Mutations in a nanobody modelled against a Lysobacter DUF7336 domain-containing protein

Target sequence: MSKVFILHHLHVVPGGDEDVKLLGVYNSDSRAREAVARFNKQLGFRDLPGIVAPGSETVEGFHITEYELDEDVQGWADGYVSG

Starting nanobody (VHH) sequence: QVKLEESGGGLVQAGRSLRLSCAASEHISSFSAMGWFRQAPGKERESVAVIITIFNKISYADSVKGRFTISRDNAKKTLYLQMNSLKPEDTAVYYCAAIRRGRRTFDSWGQGTQVTVSS

In silico complex, binder last:
Amino acid sequence: MSKVFILHHLHVVPGGDEDVKLLGVYNSDSRAREAVARFNKQLGFRDLPGIVAPGSETVEGFHITEYELDEDVQGWADGYVSG
Amino acid sequence: QVKLEESGGGLVQAGRSLRLSCAASEHISSFSAMGWFRQAPGKERESVAVIITIFNKISYADSVKGRFTISRDNAKKTLYLQMNSLKPEDTAVYYCAAIRRGRRTFDSWGQGTQVTVSS
């Protein structure tokens, strides 16, 4: 099974909006972590420089998420808001 | 105010299964994350299983991987925890918790449901 690791950064801005940036797609967890090291010193990221760990009670920071190539993400019944 | 209500706890023999449910007062899209936490007497509360809904990212505590499964039913506004192969060390009060969209941390909590696993 082919897997990819997608790197996002999540910031909750004043006013409660969520600012989500896609930063890259990598072929391993370690490659994604190397990318965090490149980004987490930059303006706009260095205030939230950590990778959000399993068990964290907060959501802001870097997220490394594993997806299967060529597989639909489960949990959506359709493209509408109501379910 | 978001309301979260757990059910499905109880006394069960080791090796058996339980399924916990958490009914939410709002649609699952109102939350950026939902999860199950537990606290045993004299211990700190710990994460058991969390879903970050905006990324569909699921994580488990190492002690429960392969035995517990988090899932959700969006139509029923319900989060589940399927707990298989229960061990005495799983004995705890289990809490459902959520982060509302636009919030930074888990700030919506249920009252908890007791799970007791006898040897």

The site spans target strands bearing His8, Leu10, Val12, Glu18, Val20, His63, Thr65 and Tyr67, and loops around Pro54–Glu60 and Val73–Gly75. The binder's CDR2 lies mainly against the strands, while CDR3 meets target Val12, Glu18 and the Glu57 loop. Binder framework residues Phe37 and Arg45 also contact target Glu57.

All structures and binding effects described here are computed predictions, not measurements. Numbering is sequential along each chain rather than by an antibody scheme. Each mutant is compared with the template, the best design so far. Mutated residues belong to the binder, and their contact partners to the target.

(1) S29D, R101A, T105S and F106Y are introduced together. Ser29 has no steady contact, Arg101 forms a salt bridge with target Glu18, Thr105 hydrogen-bonds to the Glu57 backbone, and Phe106 rests against Glu57. As a result of these mutations, predicted affinity is gained, and the mutant becomes the template. Asp29 now lies against target Trp76, and binder Ser47, Asn56 and Arg72 add contacts, although the three new CDR3 residues only graze the target. The gain may therefore arise outside CDR3.

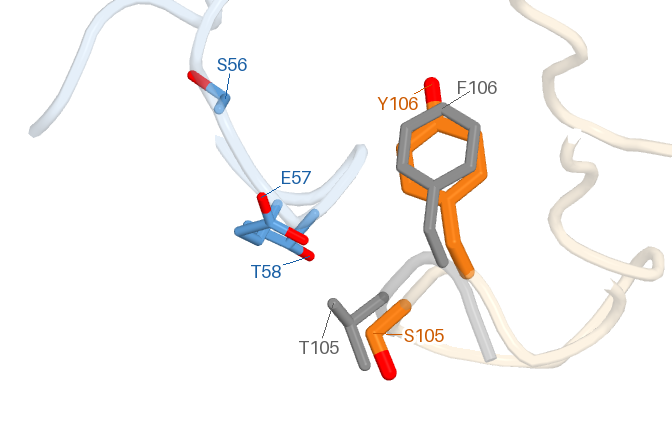
F106Y and T105S beside target Ser56, Glu57 and Thr58, with old side chains gray, new ones orange and target residues blue. Each close-up shows one of several predicted models, with close polar atoms joined by dashes; a bond that most other predictions lack is treated as absent in the text.

(2) T53I, R104K and Y106L replace a threonine that brushes target Trp76, an arginine that contacts Val12, Thr58 and Glu60, and a tyrosine that skims Ser56 and Glu57. The predicted outcome for target engagement is a large loss, and the template stands. No reliable binding arrangement emerges, so contacts cannot explain the result.

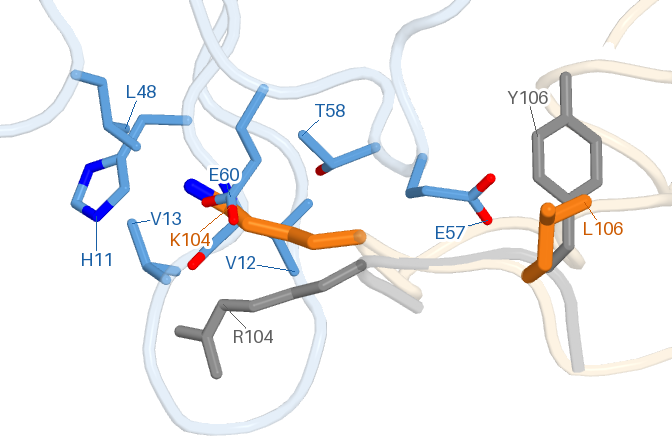
R104K and Y106L overlaid on the template's pose near target Val12, Glu57 and Glu60.

(3) R104K and Y106L are now combined with I52V and A101R. Ile52 rests on target His63, and Ala101 scarcely reaches Glu18. With these mutations engineered in, the target is expected to find the binder a tighter partner, and all four are carried forward. Val52 keeps the His63 contact, Arg101 restores the Glu18 salt bridge, and Lys104 pairs with Glu60 while bonding backbone to backbone with Val59. Leu106 makes a similar backbone bond with Glu57. Two positive charges and main-chain pairing plausibly suit this acidic surface, though no mutation is isolated.

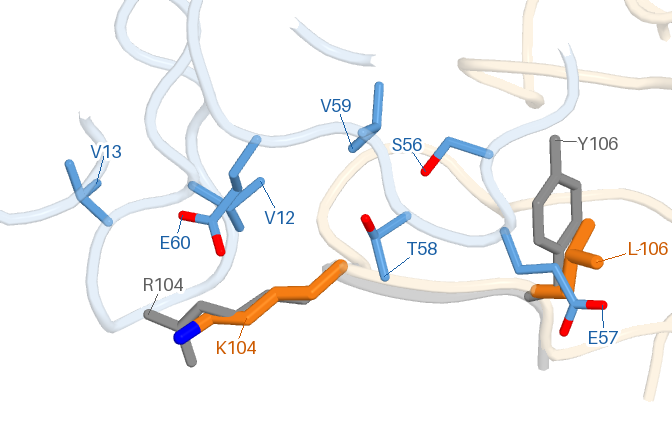
R104K and Y106L beside target Val12 and Glu57–Glu60.

(4) L106P alters the leucine that lies against target Glu57 and pairs with its backbone. In this model, the mutation appears to leave the binder worse at binding, and it is dropped. Pro106 makes only marginal contact, and binder Ser47, Ser59 and Ile99 lose contacts with the same target loop. Proline lacks an amide hydrogen and restricts the backbone, which probably disrupts the pairing.

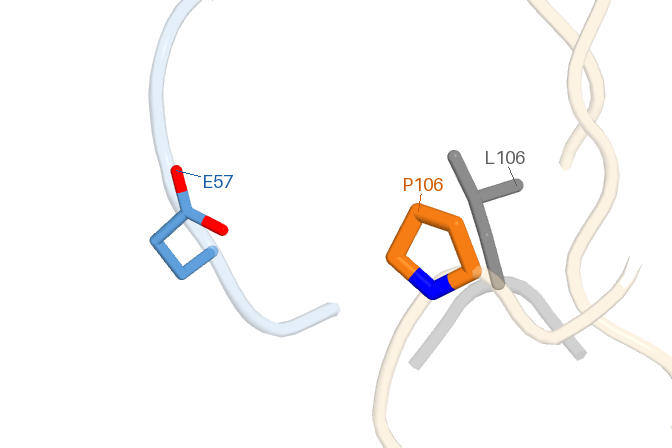
L106P beside target Glu57.

(5) A33T, T53I and N56S change two residues without steady contacts and an asparagine that sits against target Val73. Predicted affinity is gained as a result, giving a new template. Thr33 grazes target Val59, Ile53 grazes Trp76, and Ser56 lightly touches Thr65, Val73, Gln74 and Trp76. Such faint contacts do not explain the gain. T53I, also present in mutant 2, is evidently tolerated in this background.

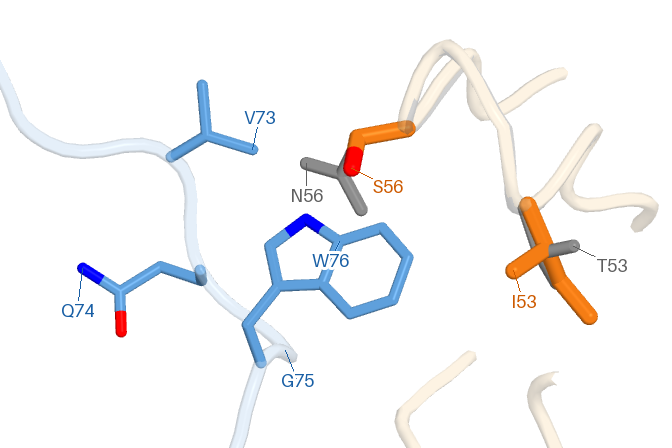
N56S and T53I beside target Val73–Trp76.

(6) H27L, S56R, R103M and K104L are combined. His27 contacts target Ser82, Ser56 has the light contacts just described, Arg103 brushes Val12 and Val59, and Lys104 contacts Val12, Val59 and Glu60. The computed outcome is a large loss, and none is kept. Leu27 loses Ser82, while Met103 and Leu104 preserve their predecessors' contacts. Arg56 engages target Val73, Gly75 and Trp76, but binder Arg72 and Asn74 lose Gly75. Crowding there, or removal of two positive charges near an acidic loop, may contribute.

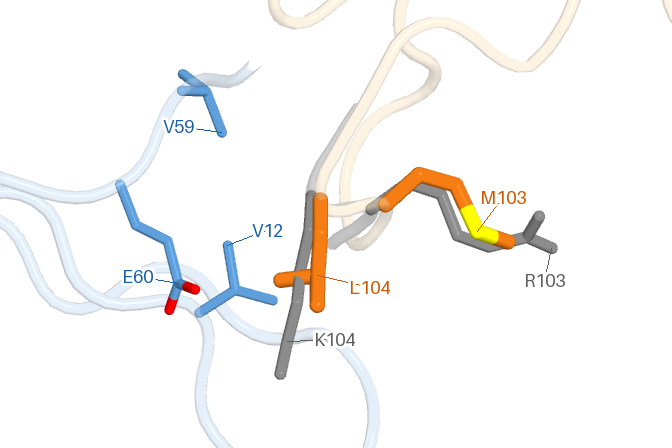
K104L and R103M beside target Val12, Val59 and Glu60.

(7) V52Y enlarges the binder valine that rests on target His63. The target is predicted to find this mutant a far looser partner, so the valine stays. Tyr52 still contacts His63, but binder Phe37, Val50 and Ile54 lose target Glu57, Gly55 and Leu10, respectively, despite new contacts with Glu18 and Ala77. A position that accommodates isoleucine or valine probably cannot take the ring without shifting the interface.

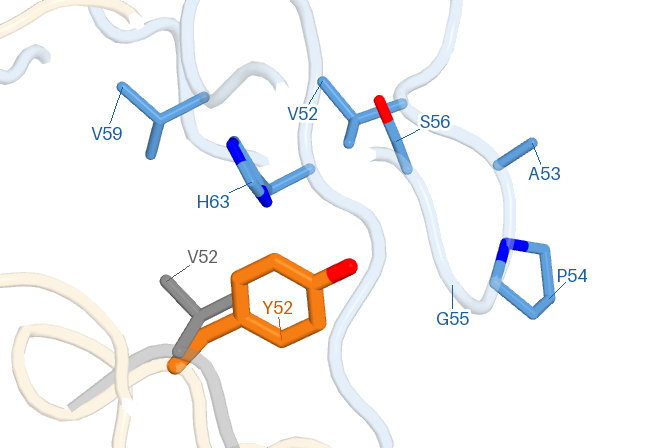
V52Y near target Pro54, Gly55, Val59 and His63.

(8) S32R, G102Y and K104R replace a serine that skims target Glu18 and Val59, a glycine whose backbone bonds to Glu18, and the lysine lying against Val12 and Glu60. In the model, they leave the binder worse at binding, and the template is unchanged. Arg32 and Arg104 form salt bridges with Glu18 and Glu60, respectively, but Tyr102 trades the backbone bond for contact with Gly16. Binder His27, Phe37 and Ile54 also lose contacts. The new charge pairs apparently fail to compensate.

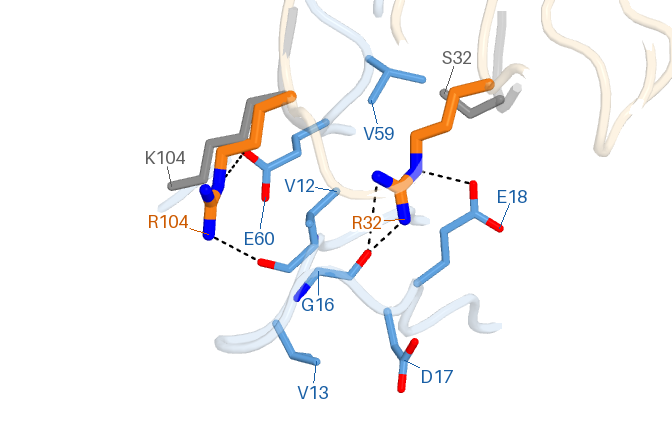
K104R and S32R near target Val12, Gly16, Glu18 and Glu60.

(9) D29Y, K57Q, K104R and L106F are tested together. Here Asp29 hydrogen-bonds to target Ser82, Lys57 bonds to His63 and lies against Thr65, and Lys104 and Leu106 pair with the Val59 and Glu57 backbones. Much predicted affinity is lost as a result, and the mutant is set aside. Its placement is too uncertain to assign contacts. Since Arg104 and Phe106 both occur in the starting complex, positions 29 and 57 are tentative suspects.

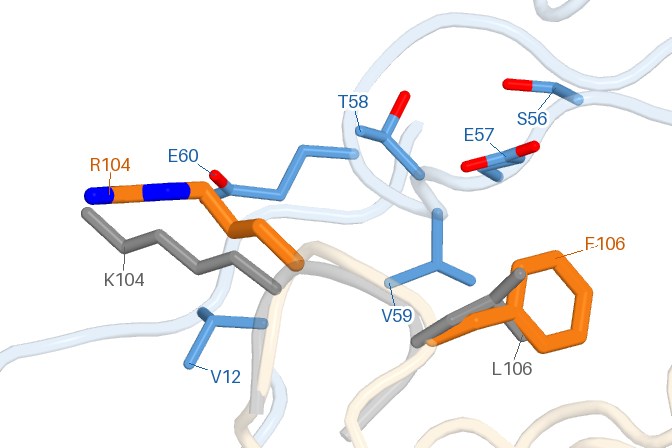
K104R and L106F overlaid on the template's pose near target Val12 and Glu57–Glu60.

(10) D29H, T33F, I54F and S56W install rings at residues that contact target Ser82, graze Val59, rest on Leu10 and brush the Val73 loop, respectively. The predicted outcome is a large loss, leaving the template in place. No dependable pose is found; the combined bulk may be more than this surface can accommodate.

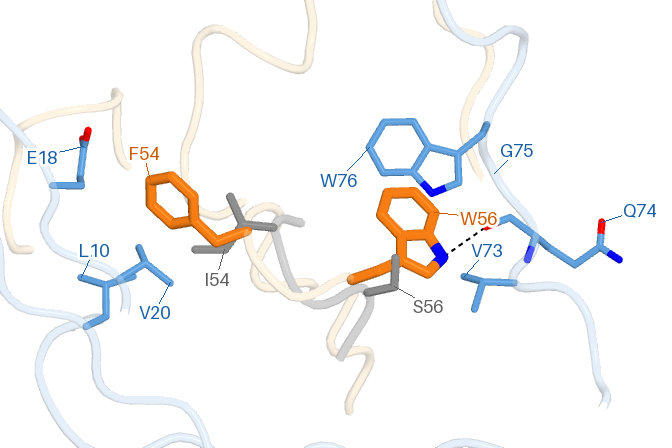
I54F and S56W near target Leu10, Val20, Val73 and Trp76.

(11) F31L changes a CDR1 residue with no steady target contact. With this mutation, the target is expected to find the binder a tighter partner, and it is carried forward. Leu31 likewise makes no steady contact. Binder Asp29 gains a hydrogen bond to the target Ala77 backbone, Asn74 moves from Gly75 to Ala77, and Ile54 loosens from Leu10. The benefit is probably indirect, perhaps through the shape of CDR1.

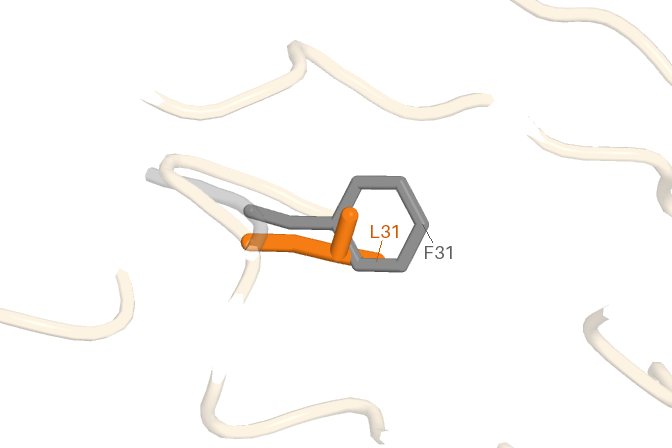
F31L, with no target residue close enough to be drawn.

(12) S59D, K104A and L106T alter a serine against target Pro54, the lysine now salt-bridged to Glu60, and the leucine on Glu57. In this model, the binder appears worse at binding, and the mutations are discarded. Asp59 retains Pro54 and both backbone pairings survive, but Ala104 loses the salt bridge and Val12, while Thr106 exchanges packing for another hydrogen bond. A more negative binder may suit this acidic site less well.

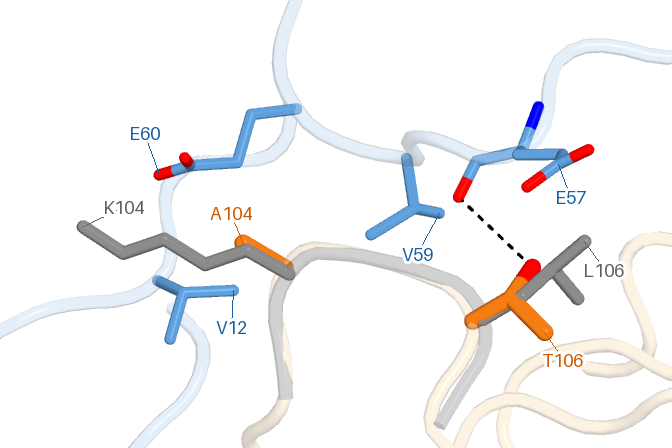
K104A and L106T beside target Val12, Glu57, Val59 and Glu60.

(13) D29T replaces the aspartate that lies against target Trp76 and bonds to the Ala77 backbone. Predicted affinity is lost as a result, so Asp29 remains. Thr29 keeps Trp76 but lacks the hydrogen bond, and binder Asn74 returns from Ala77 to Gly75. The carboxylate is probably better placed to accept a bond from this backbone.

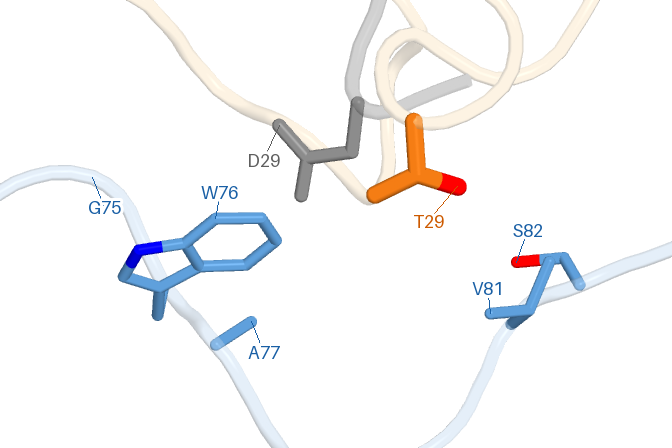
D29T near target Trp76, Ala77 and Ser82.

(14) I54L, F55T and S56R alter three adjacent CDR2 residues. Ile54 grazes target Leu10, Val20 and Trp76, and Ser56 hydrogen-bonds to Trp76. Phe55 covers His8, Leu10, Val20 and His63, with a backbone bond to Tyr67. The computed outcome is a large loss, and the template is retained. The mutant has no credible pose. Removing a ring that spans four target side chains is a plausible, unproven cause.

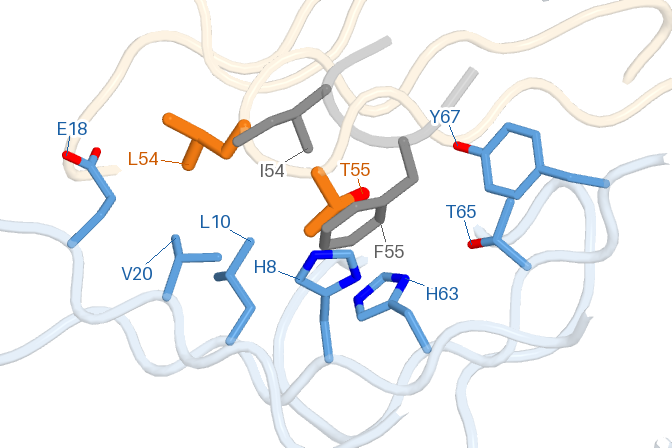
F55T and I54L near target His8, Leu10, Val20 and His63.

(15) S30F, F55V, S56A and K57F replace a serine against target Ser82, the same phenylalanine, the serine bonded to Trp76, and the lysine contacting His63 and Thr65. The target is predicted to find this mutant a far looser partner, and it is not adopted. The binder cannot be placed reliably. Valine may be too small for the hydrophobic patch, and two hydrogen-bonding side chains are removed as well.

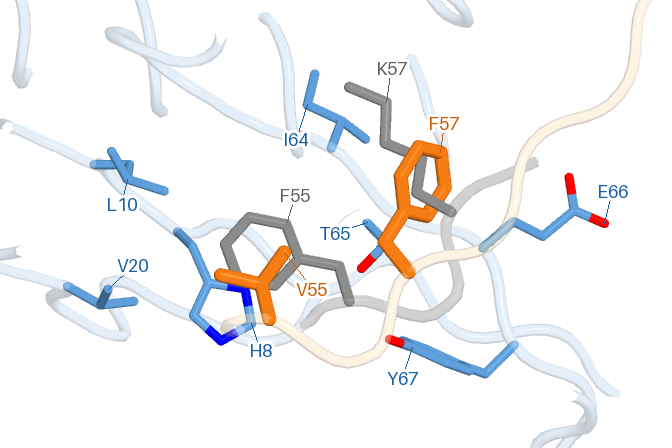
F55V and K57F near target His8, Val20, Thr65 and Tyr67.

(16) D29S, I53A, K104F and L106I change residues that contact target Trp76 and Ala77 (Asp29), Trp76 (Ile53), Val12, Val59 and Glu60 (Lys104), and Glu57 (Leu106). In the model, they leave the binder much worse at binding, and none is retained. Ser29 merely brushes Val81, Ala53 only grazes Trp76, and Phe104 keeps its packing but cannot form the salt bridge. Ile106 preserves the leucine's contacts. Weakening both the Trp76 loop and Glu60 interactions likely accounts for the decline.

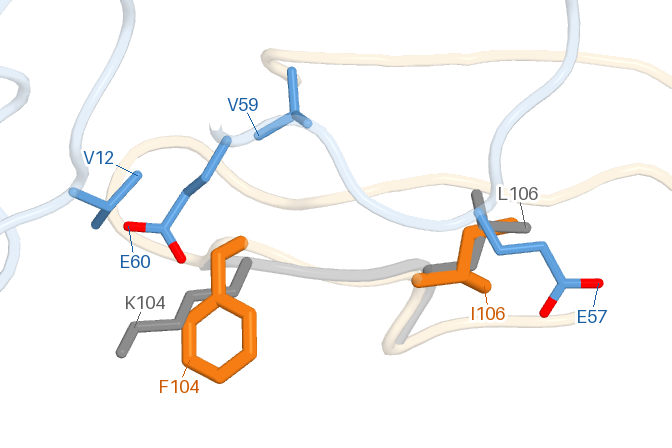
K104F and L106I beside target Val12, Glu57, Val59 and Glu60.

(17) S32R, I54W and K57T replace residues that skim target Glu18 and Val59, graze Leu10, Val20 and Trp76, and contact His63 and Thr65, respectively. Predicted affinity falls sharply as a result, and the template holds. Arg32 pairs with Glu18, Trp54 meets Val20, and Thr57 rests on Thr65 and Tyr67 without bonding to His63. Binder Val52 also loses His63, and Phe55 loses Leu10, suggesting that CDR2 is displaced.

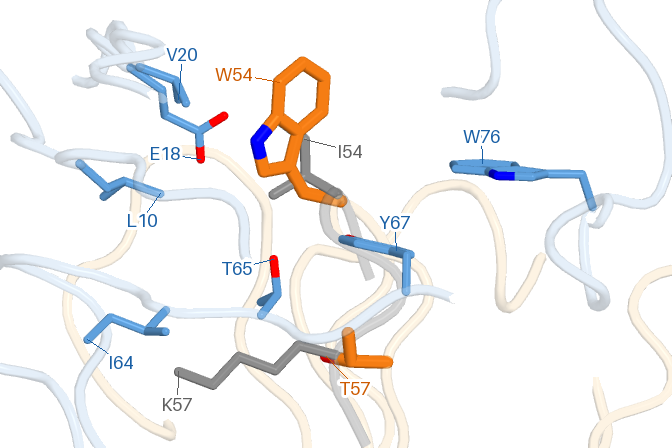
K57T and I54W near target Leu10, Val20, Thr65 and Tyr67.

(18) S30E, I54L, G102Y and S105D alter the serine against target Ser82, the lightly engaged Ile54, the glycine bonded to Glu18, and a serine against Thr58. The predicted outcome is a large loss, and the mutant is discarded. No trustworthy complex emerges. Added negative charge or a bulky residue at 102 could be responsible, but the effects cannot be separated.

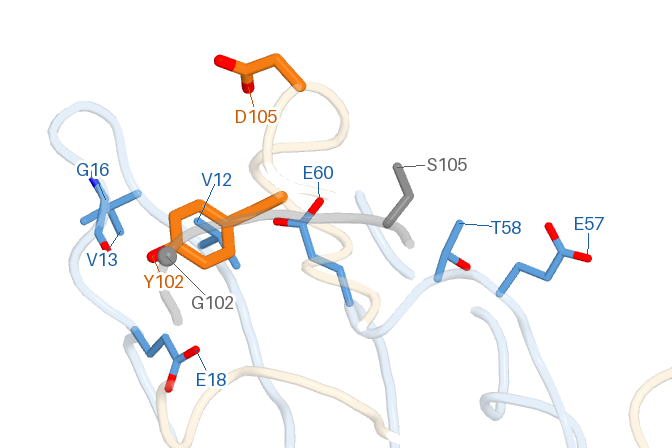
G102Y and S105D overlaid on the template's pose near target Gly16, Glu18, Glu57 and Thr58.

Mutant 11 is the best design overall, with a confidently modelled interface and much stronger predicted binding than the starting nanobody. It carries S29D, F31L, A33T, I52V, T53I, N56S, R104K, T105S and F106L.

Final sequence: QVKLEESGGGLVQAGRSLRLSCAASEHIDSLSTMGWFRQAPGKERESVAVIVIIFSKISYADSVKGRFTISRDNAKKTLYLQMNSLKPEDTAVYYCAAIRRGRKSLDSWGQGTQVTVSS

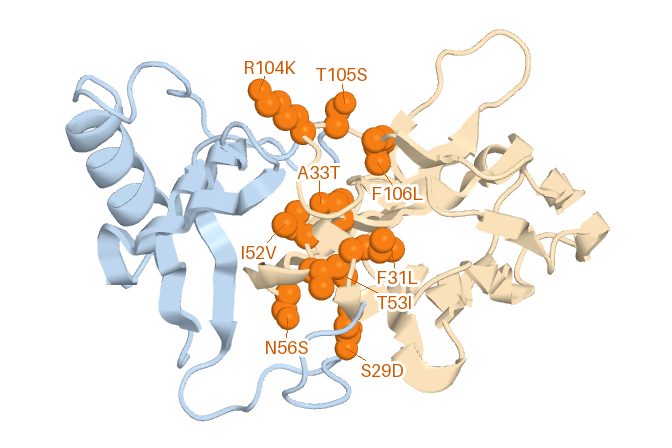
The final complex, with the target pale blue, the binder pale orange and side chains that differ from the start as orange spheres.

Against the target's strands, the predictions favor an aromatic binder residue at 55 covering His8, Leu10, Val20 and His63, with compact aliphatic residues at 52 and 54 and Lys57 bonding to His63. Along the acidic loop, they favor a positive residue at 104 for target Glu60, backbone pairing from binder positions 104 and 106, and framework Phe37 and Arg45 against target Glu57. Binder Gly102 supplies a backbone bond to target Glu18. Around target Trp76 and Ala77, the preferred binder residues are Asp29, Ile53 and a small polar Ser56, with Leu31 apparently helping indirectly.

Single mutants argue against Tyr52, Pro106 and Thr29 in the binder. Combined mutants suggest, less certainly, avoiding bulk at 54, 56 and 102, smaller residues at 55, loss of charge at 57 or 104, and added acids facing the target's Pro54–Glu60 loop.